# Swapping side chains on a minibinder for a DUF1902 protein

The target is a DUF1902 domain-containing protein from Gammaproteobacteria: MKKTFNLDHPKIKVPRVVDSVKHEIRKFLKKERKKPLPSDTKYWGFDCRCGQSEEAAAVVELPLLMETIDDLVANNVMTIYVEITAKAVKVEDSPR

The starting binder has 70 residues: SSHELAEKIAREVRAYMEQLKAQAAVNGDYDEDLKMMDEFIKSIGGEENPEVKRLKEEFKAFIEKMKAKQ

Predicted structure:
């Protein structure tokens, strides 16, 4: 997922728009977690970036993503960029 | 050695447990998380490892706490 969300909706209050954003993120994670694992892959991991724009986005630990969104909203940020990249966590390479 | 293999298995199970905890914090399917943990332990041969048994109980306790918040 690489998506910019606009929280400034003409008919929907900000808290409801934020709930919709969080729902979309949860739906994406559920879908990605269930994808078949590639060969040599132990499990899916996820890398997250979040900020007021793609350019301003910083790396965020997955369990802090929703809190980061709430913090941006509390600081009156009305455009939120979310990036979630599924990563195949490979079998650990032995020394040889 | 078998001791070194057992320690590696426990480290891999802990790493996976922390990944599942992170995912549960955002959008846990708690029954599926428990299943995925059990399947990973079986796949790596950790079912009889004492530290893995402790990690499994730690993960169950975490999931129960998450369910209680729902």

The target site combines a positively charged helical patch (Arg26, Lys30, Arg33 and Lys34), nonpolar side chains (Leu29, Leu62, Pro63 and Met66) and a strand running from Lys42 to Phe46. The binder meets it with its first two helices.

Structures and outcomes here are all computed, so experiments could tell a different story. Each step modifies the incumbent, the best design so far.

## Leu20Glu and Ala22Val

With Leu20Glu and Ala22Val, predicted affinity falls sharply, and the starting design stays. In the binder's first helix, Leu20 grazes target Arg33 and Ala22 rests on target Pro63. The variant cannot be placed reliably, so contacts do not reveal which swap is responsible.

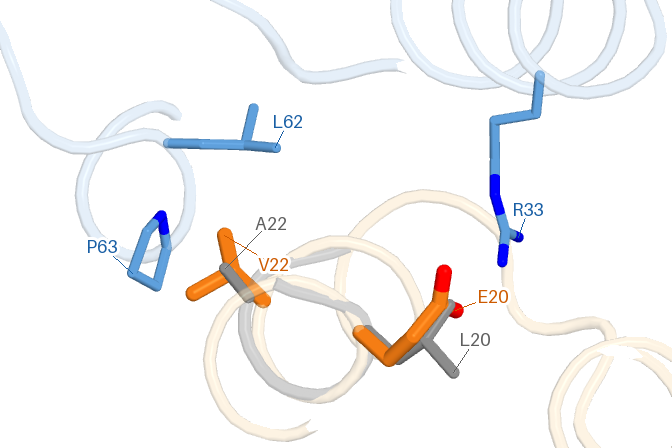
Leu20Glu and Ala22Val are overlaid on the earlier pose near target Arg33, Leu62 and Pro63, with old side chains gray, new ones orange and target residues blue. Here and below, any dashes link polar atoms that lie close in one sampled model; the description keeps to bonds found in a majority of the models.

## Gly28Lys

Gly28Lys is expected to enhance affinity greatly and gives a new incumbent. The loop glycine has no stable target contact, while the lysine sits near target Arg26, a normally repulsive pairing.

The benefit may be indirect. Binder Asp29 gains a salt bridge to target Arg33 and contact with target Lys30, and binder Glu32 reaches target Lys34, although binder Val26 leaves target Met66. Replacing flexible glycine may settle the loop in a useful shape.

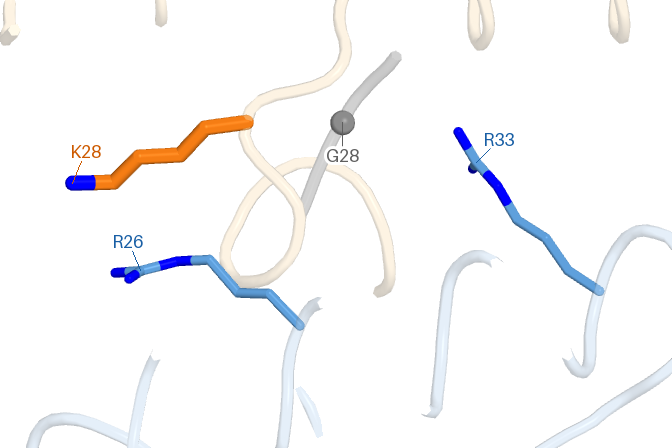
Gly28Lys is shown with target Arg26 and Arg33.

## Tyr16Trp and Leu20Met

Together, Tyr16Trp and Leu20Met are predicted to be damaging, and both are dropped. Tryptophan keeps the first helix's contact with target Tyr43, and methionine joins it, but binder Ala25 loses target Pro63. The added bulk may shift the helix.

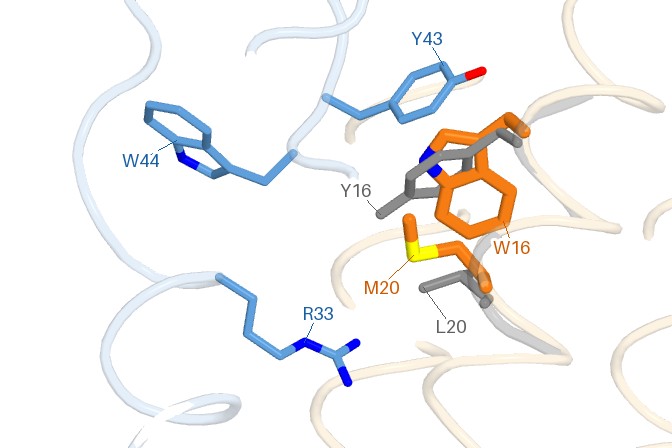
Tyr16Trp and Leu20Met appear with target Arg33, Tyr43 and Trp44.

## Ala15Trp and Phe40Glu

Predicted affinity falls steeply with Ala15Trp and Phe40Glu, so the incumbent stands. First-helix Ala15 only brushes target Tyr43 and Pro95, while second-helix Phe40 lies against that tyrosine. The variant has no dependable placement. Crowding or lost aromatic packing could each contribute.

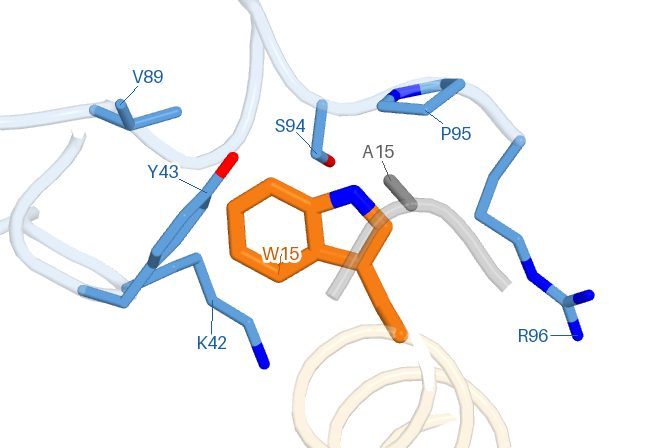
Ala15Trp is shown with target residues including Lys42, Tyr43 and Pro95.

## Ala22Ile

Ala22Ile is expected to reduce affinity and is discarded. Both side chains touch target Pro63, but binder Glu12 loses its salt bridge to target Lys42, and binder Gln23 trades a hydrogen bond with target Arg33 for one with the backbone of target Trp44. A branched residue may nudge the first helix out of place.

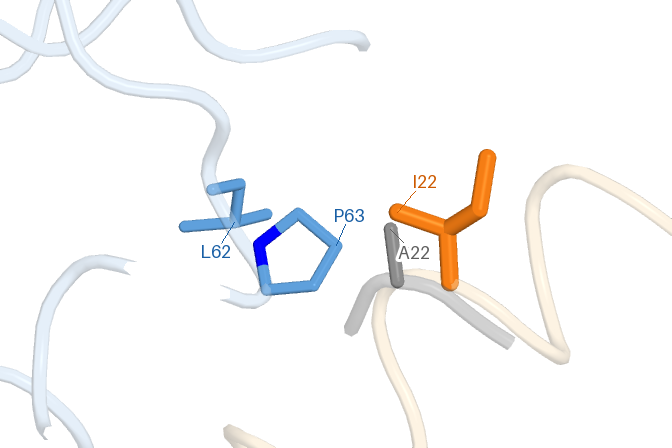
Ala22Ile appears beside target Leu62 and Pro63.

## Asp33Ser

Asp33Ser is predicted to be highly damaging and is not kept. The second-helix aspartate forms a salt bridge with target Arg33, which the short, neutral serine scarcely reaches. Losing that charge pair is the likely cost, though binder Ala25 also slips off target Pro63.

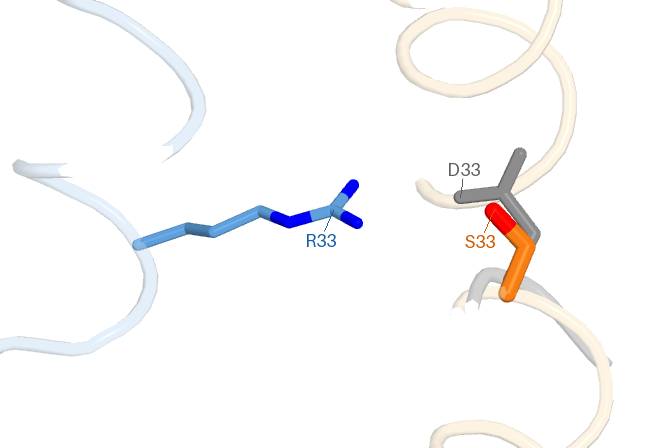
The binder's Asp33Ser is shown with target Arg33.

## Ala25Val

With Ala25Val, predicted affinity rises, and the variant becomes the incumbent. This residue, late in the first helix, touches target Pro63 before and after. Valine probably covers more of the proline's nonpolar ring.

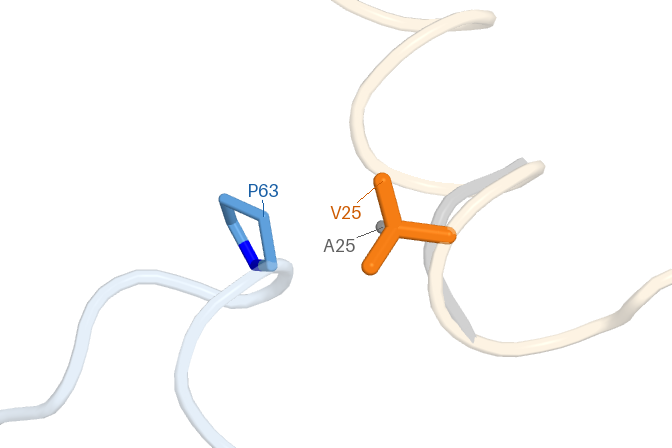
Ala25Val appears beside target Pro63.

## Gln23Tyr

Gln23Tyr is expected to reduce affinity greatly, so glutamine stays. From the first helix it hydrogen-bonds to target Arg33 and touches target Phe46, whereas tyrosine merely leans on the arginine. Salt bridges to target Lys42 and Lys34 also vanish, suggesting that the large ring disturbs the wider fit.

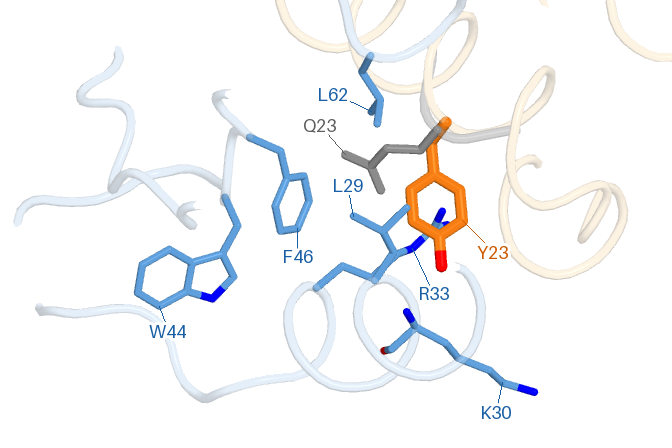
Gln23Tyr is shown among target residues including Arg33 and Phe46.

## Met36Ile

Predicted affinity falls with Met36Ile, and the incumbent holds. Either second-helix residue contacts target Arg33, but binder Glu32 loses its salt bridge to target Lys34. Flexible methionine may fit along the arginine better than branched isoleucine.

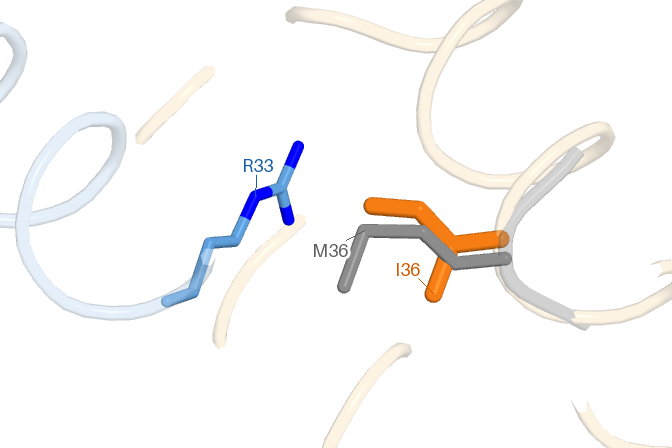
Met36Ile appears with target Arg33.

## Val25Phe

Val25Phe is predicted to be tolerated, with affinity essentially unchanged, so valine remains. The ring keeps the contact with target Pro63, and binder Gln23 picks up target Leu29 and Leu62. There seems to be room here, but no reward for growing beyond valine.

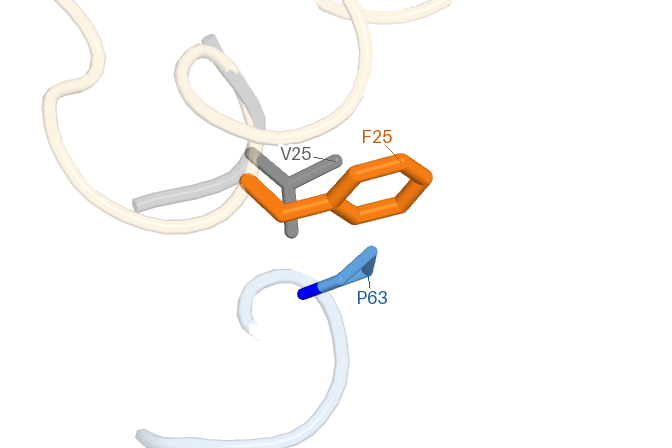
Val25Phe is shown beside target Pro63.

## Asp33Asn

Asp33Asn is expected to reduce affinity and is set aside. The salt bridge to target Arg33 becomes a hydrogen bond. The penalty is milder than serine's, consistent with a neutral amide preserving part of what the charged aspartate provides.

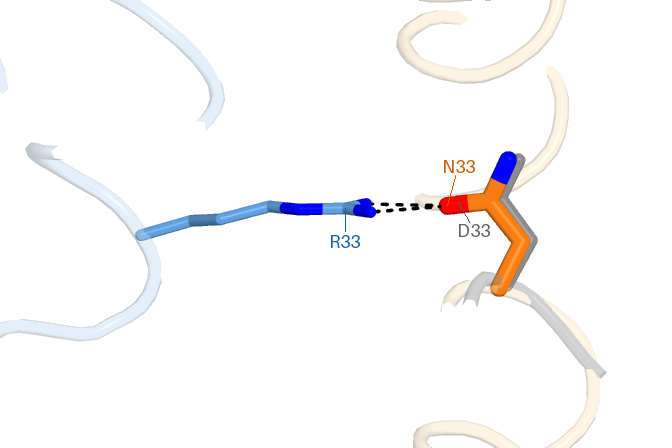
The binder's Asp33Asn appears with target Arg33.

## Met36His

Met36His is predicted to be damaging, so methionine stays. Like isoleucine, histidine maintains contact with target Arg33 while the bridge from binder Glu32 to target Lys34 disappears. Both results suggest that a long, pliable side chain suits this spot.

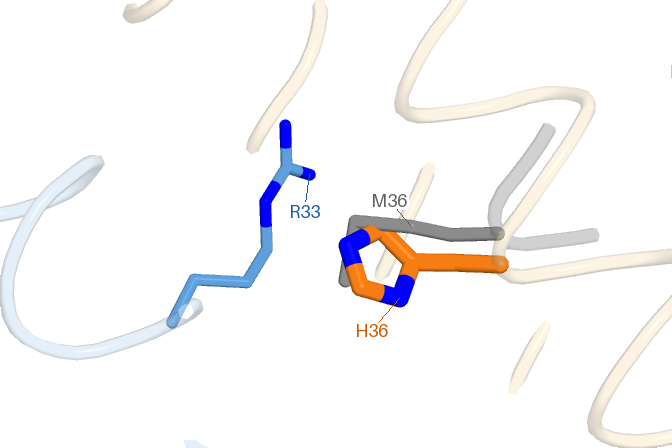
Met36His is shown with target Arg33.

## Glu32Trp

With Glu32Trp, predicted affinity falls, and the swap is dropped. The second-helix glutamate pairs with target Lys34. Tryptophan lies against target Arg33 and Lys34 but cannot form a salt bridge, and binder Met36 loses touch with the arginine. The new packing apparently fails to cover those losses.

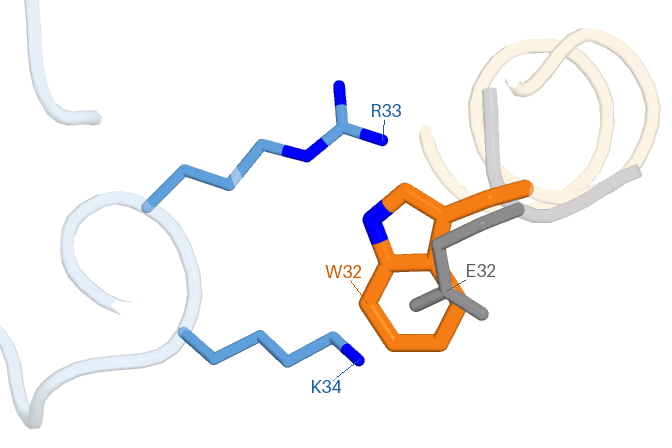
Glu32Trp appears with target Arg33 and Lys34.

## Gln19Leu and Asn27Asp

Combining Gln19Leu and Asn27Asp is predicted to be severely damaging, and neither is kept. In the incumbent's first helix, Gln19 touches target Tyr43 and Asn27 touches target Lys30. An acid near that lysine looks reasonable, but no trustworthy bound arrangement emerges, leaving the cause unresolved.

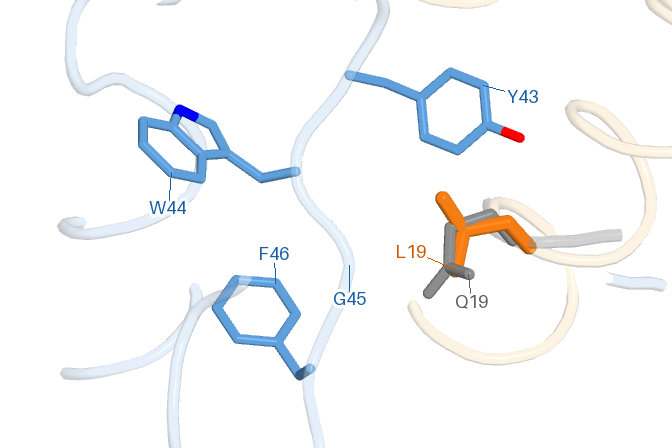
Gln19Leu is shown with target Tyr43, Trp44, Gly45 and Phe46.

## Phe40Gln

Phe40Gln is expected to reduce affinity, leaving the incumbent in place. Packing against target Tyr43 gives way to a hydrogen bond with the backbone of target Lys42, whose salt bridge to binder Glu12 breaks. The aromatic contact seems worth more than its polar replacement.

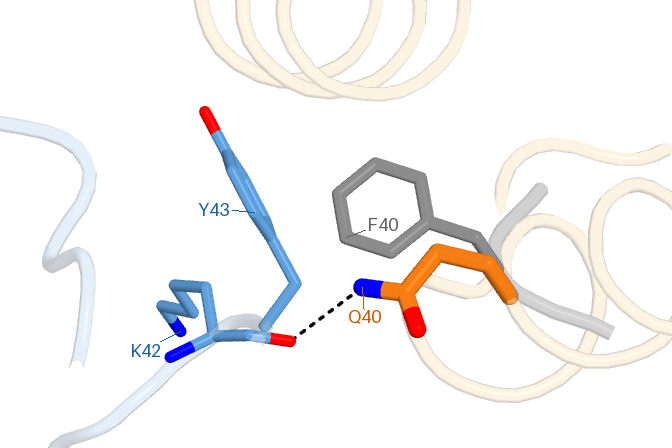
Phe40Gln appears with target Lys42 and Tyr43.

## Glu12Phe and Val26Arg

Predicted affinity falls sharply with Glu12Phe and Val26Arg, and both are discarded. Binder Glu12 pairs with target Lys42, while binder Val26 nestles among target Leu29, Leu62 and Met66, its backbone hydrogen-bonded to target Arg26. The variant's placement is uncertain, but removing a salt bridge and pushing charge into a nonpolar patch are both plausible costs.

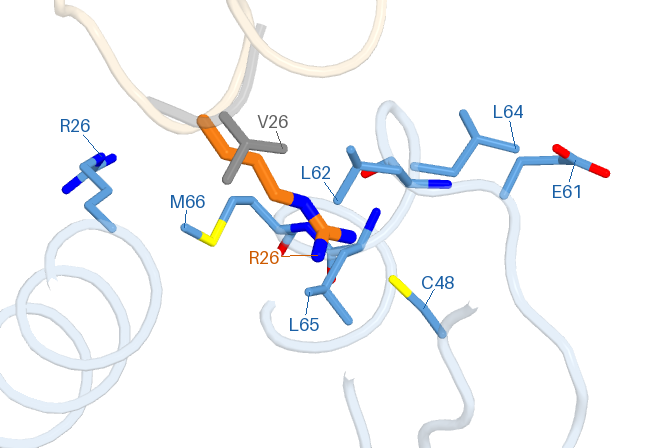
Val26Arg is overlaid on the earlier pose near target residues including Arg26, Leu62 and Met66.

## Gln23Glu and Asn27Leu

Gln23Glu with Asn27Leu is predicted to be advantageous, and both enter the incumbent. Glutamate turns the hydrogen bond with target Arg33 into a salt bridge and still touches target Phe46. Where asparagine meets only target Lys30, leucine also reaches target Arg26, Leu29 and Arg33, whose carbon chains offer nonpolar surface.

Elsewhere, binder Lys8 gains a hydrogen bond to the backbone of target Glu92, and binder Val26 loses target Leu29. Either swap, or both, could supply the gain.

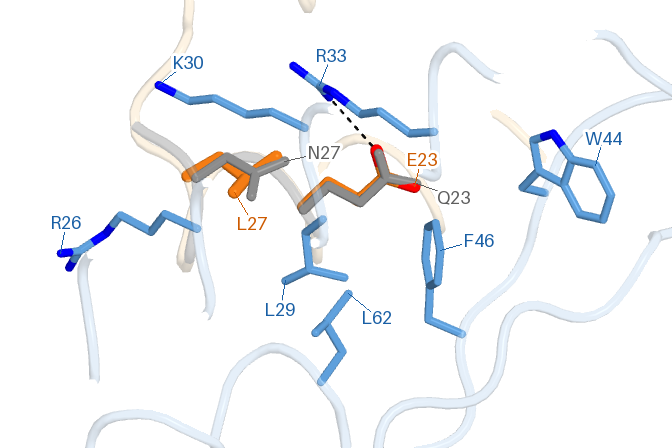
Gln23Glu and Asn27Leu are shown with target residues including Arg26, Leu29, Lys30, Arg33 and Phe46.

## Tyr16Leu and Gln19Leu

Tyr16Leu and Gln19Leu together are expected to reduce affinity greatly and are not adopted. Both leucines touch target Tyr43, as the originals do, but binder Glu12 loses packing against target Lys42, and binder Glu32 loses its bridge to target Lys34. These modest shifts do not fully explain so large a drop.

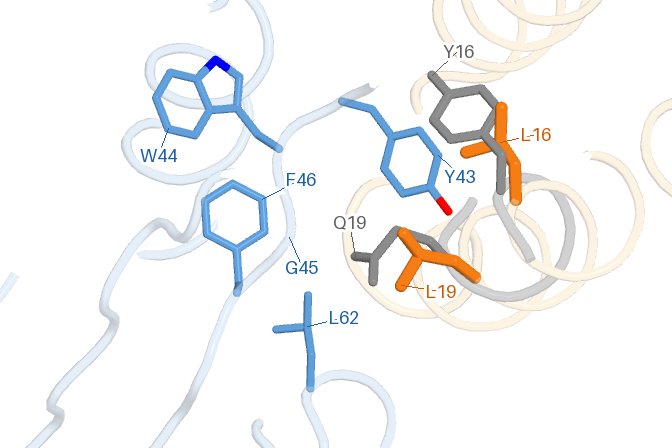
Tyr16Leu and Gln19Leu appear with target Tyr43 through Phe46 and Leu62.

## The resulting design

The best design carries Gln23Glu, Ala25Val, Asn27Leu and Gly28Lys, with predicted affinity far above the start: SSHELAEKIAREVRAYMEQLKAEAVVLKDYDEDLKMMDEFIKSIGGEENPEVKRLKEEFKAFIEKMKAKQ

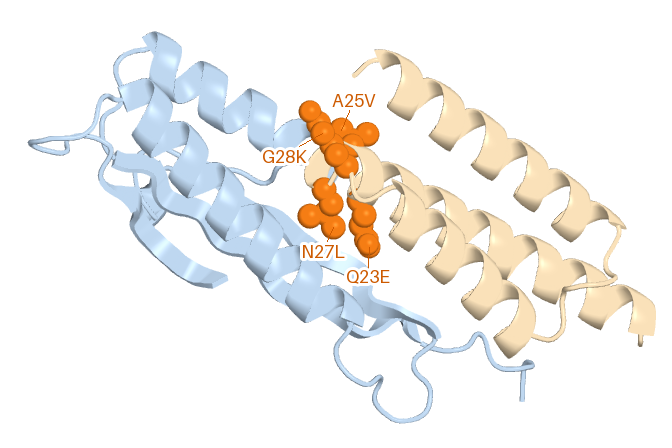
The whole complex shows the target in pale blue and the binder in pale orange, with changed side chains as orange spheres.

## What this target wants

The predictions favor acidic binder residues at 23, 29 and 33 around target Arg33, with a flexible methionine at 36 alongside. Glutamates at binder positions 12 and 32 pair with target Lys42 and Lys34, and losing those bridges repeatedly accompanies weaker predicted binding.

They also favor a nonpolar end to the binder's first helix: small Ala22 and valine or phenylalanine at 25 against target Pro63, Val26 against target Leu62 and Met66, and Leu27, tested only with Glu23, along the target's charged helix. In the following loop, lysine at 28 is preferred to glycine, perhaps for its effect on shape. Around target Tyr43, the favored binder residues remain Tyr16, Gln19 and Phe40.

The models argue against neutralizing binder Asp33, adding bulk at 22, placing large rings at 23 or 32, or making 40 polar. Extra contact alone is a poor guide, especially when it comes at the expense of a salt bridge.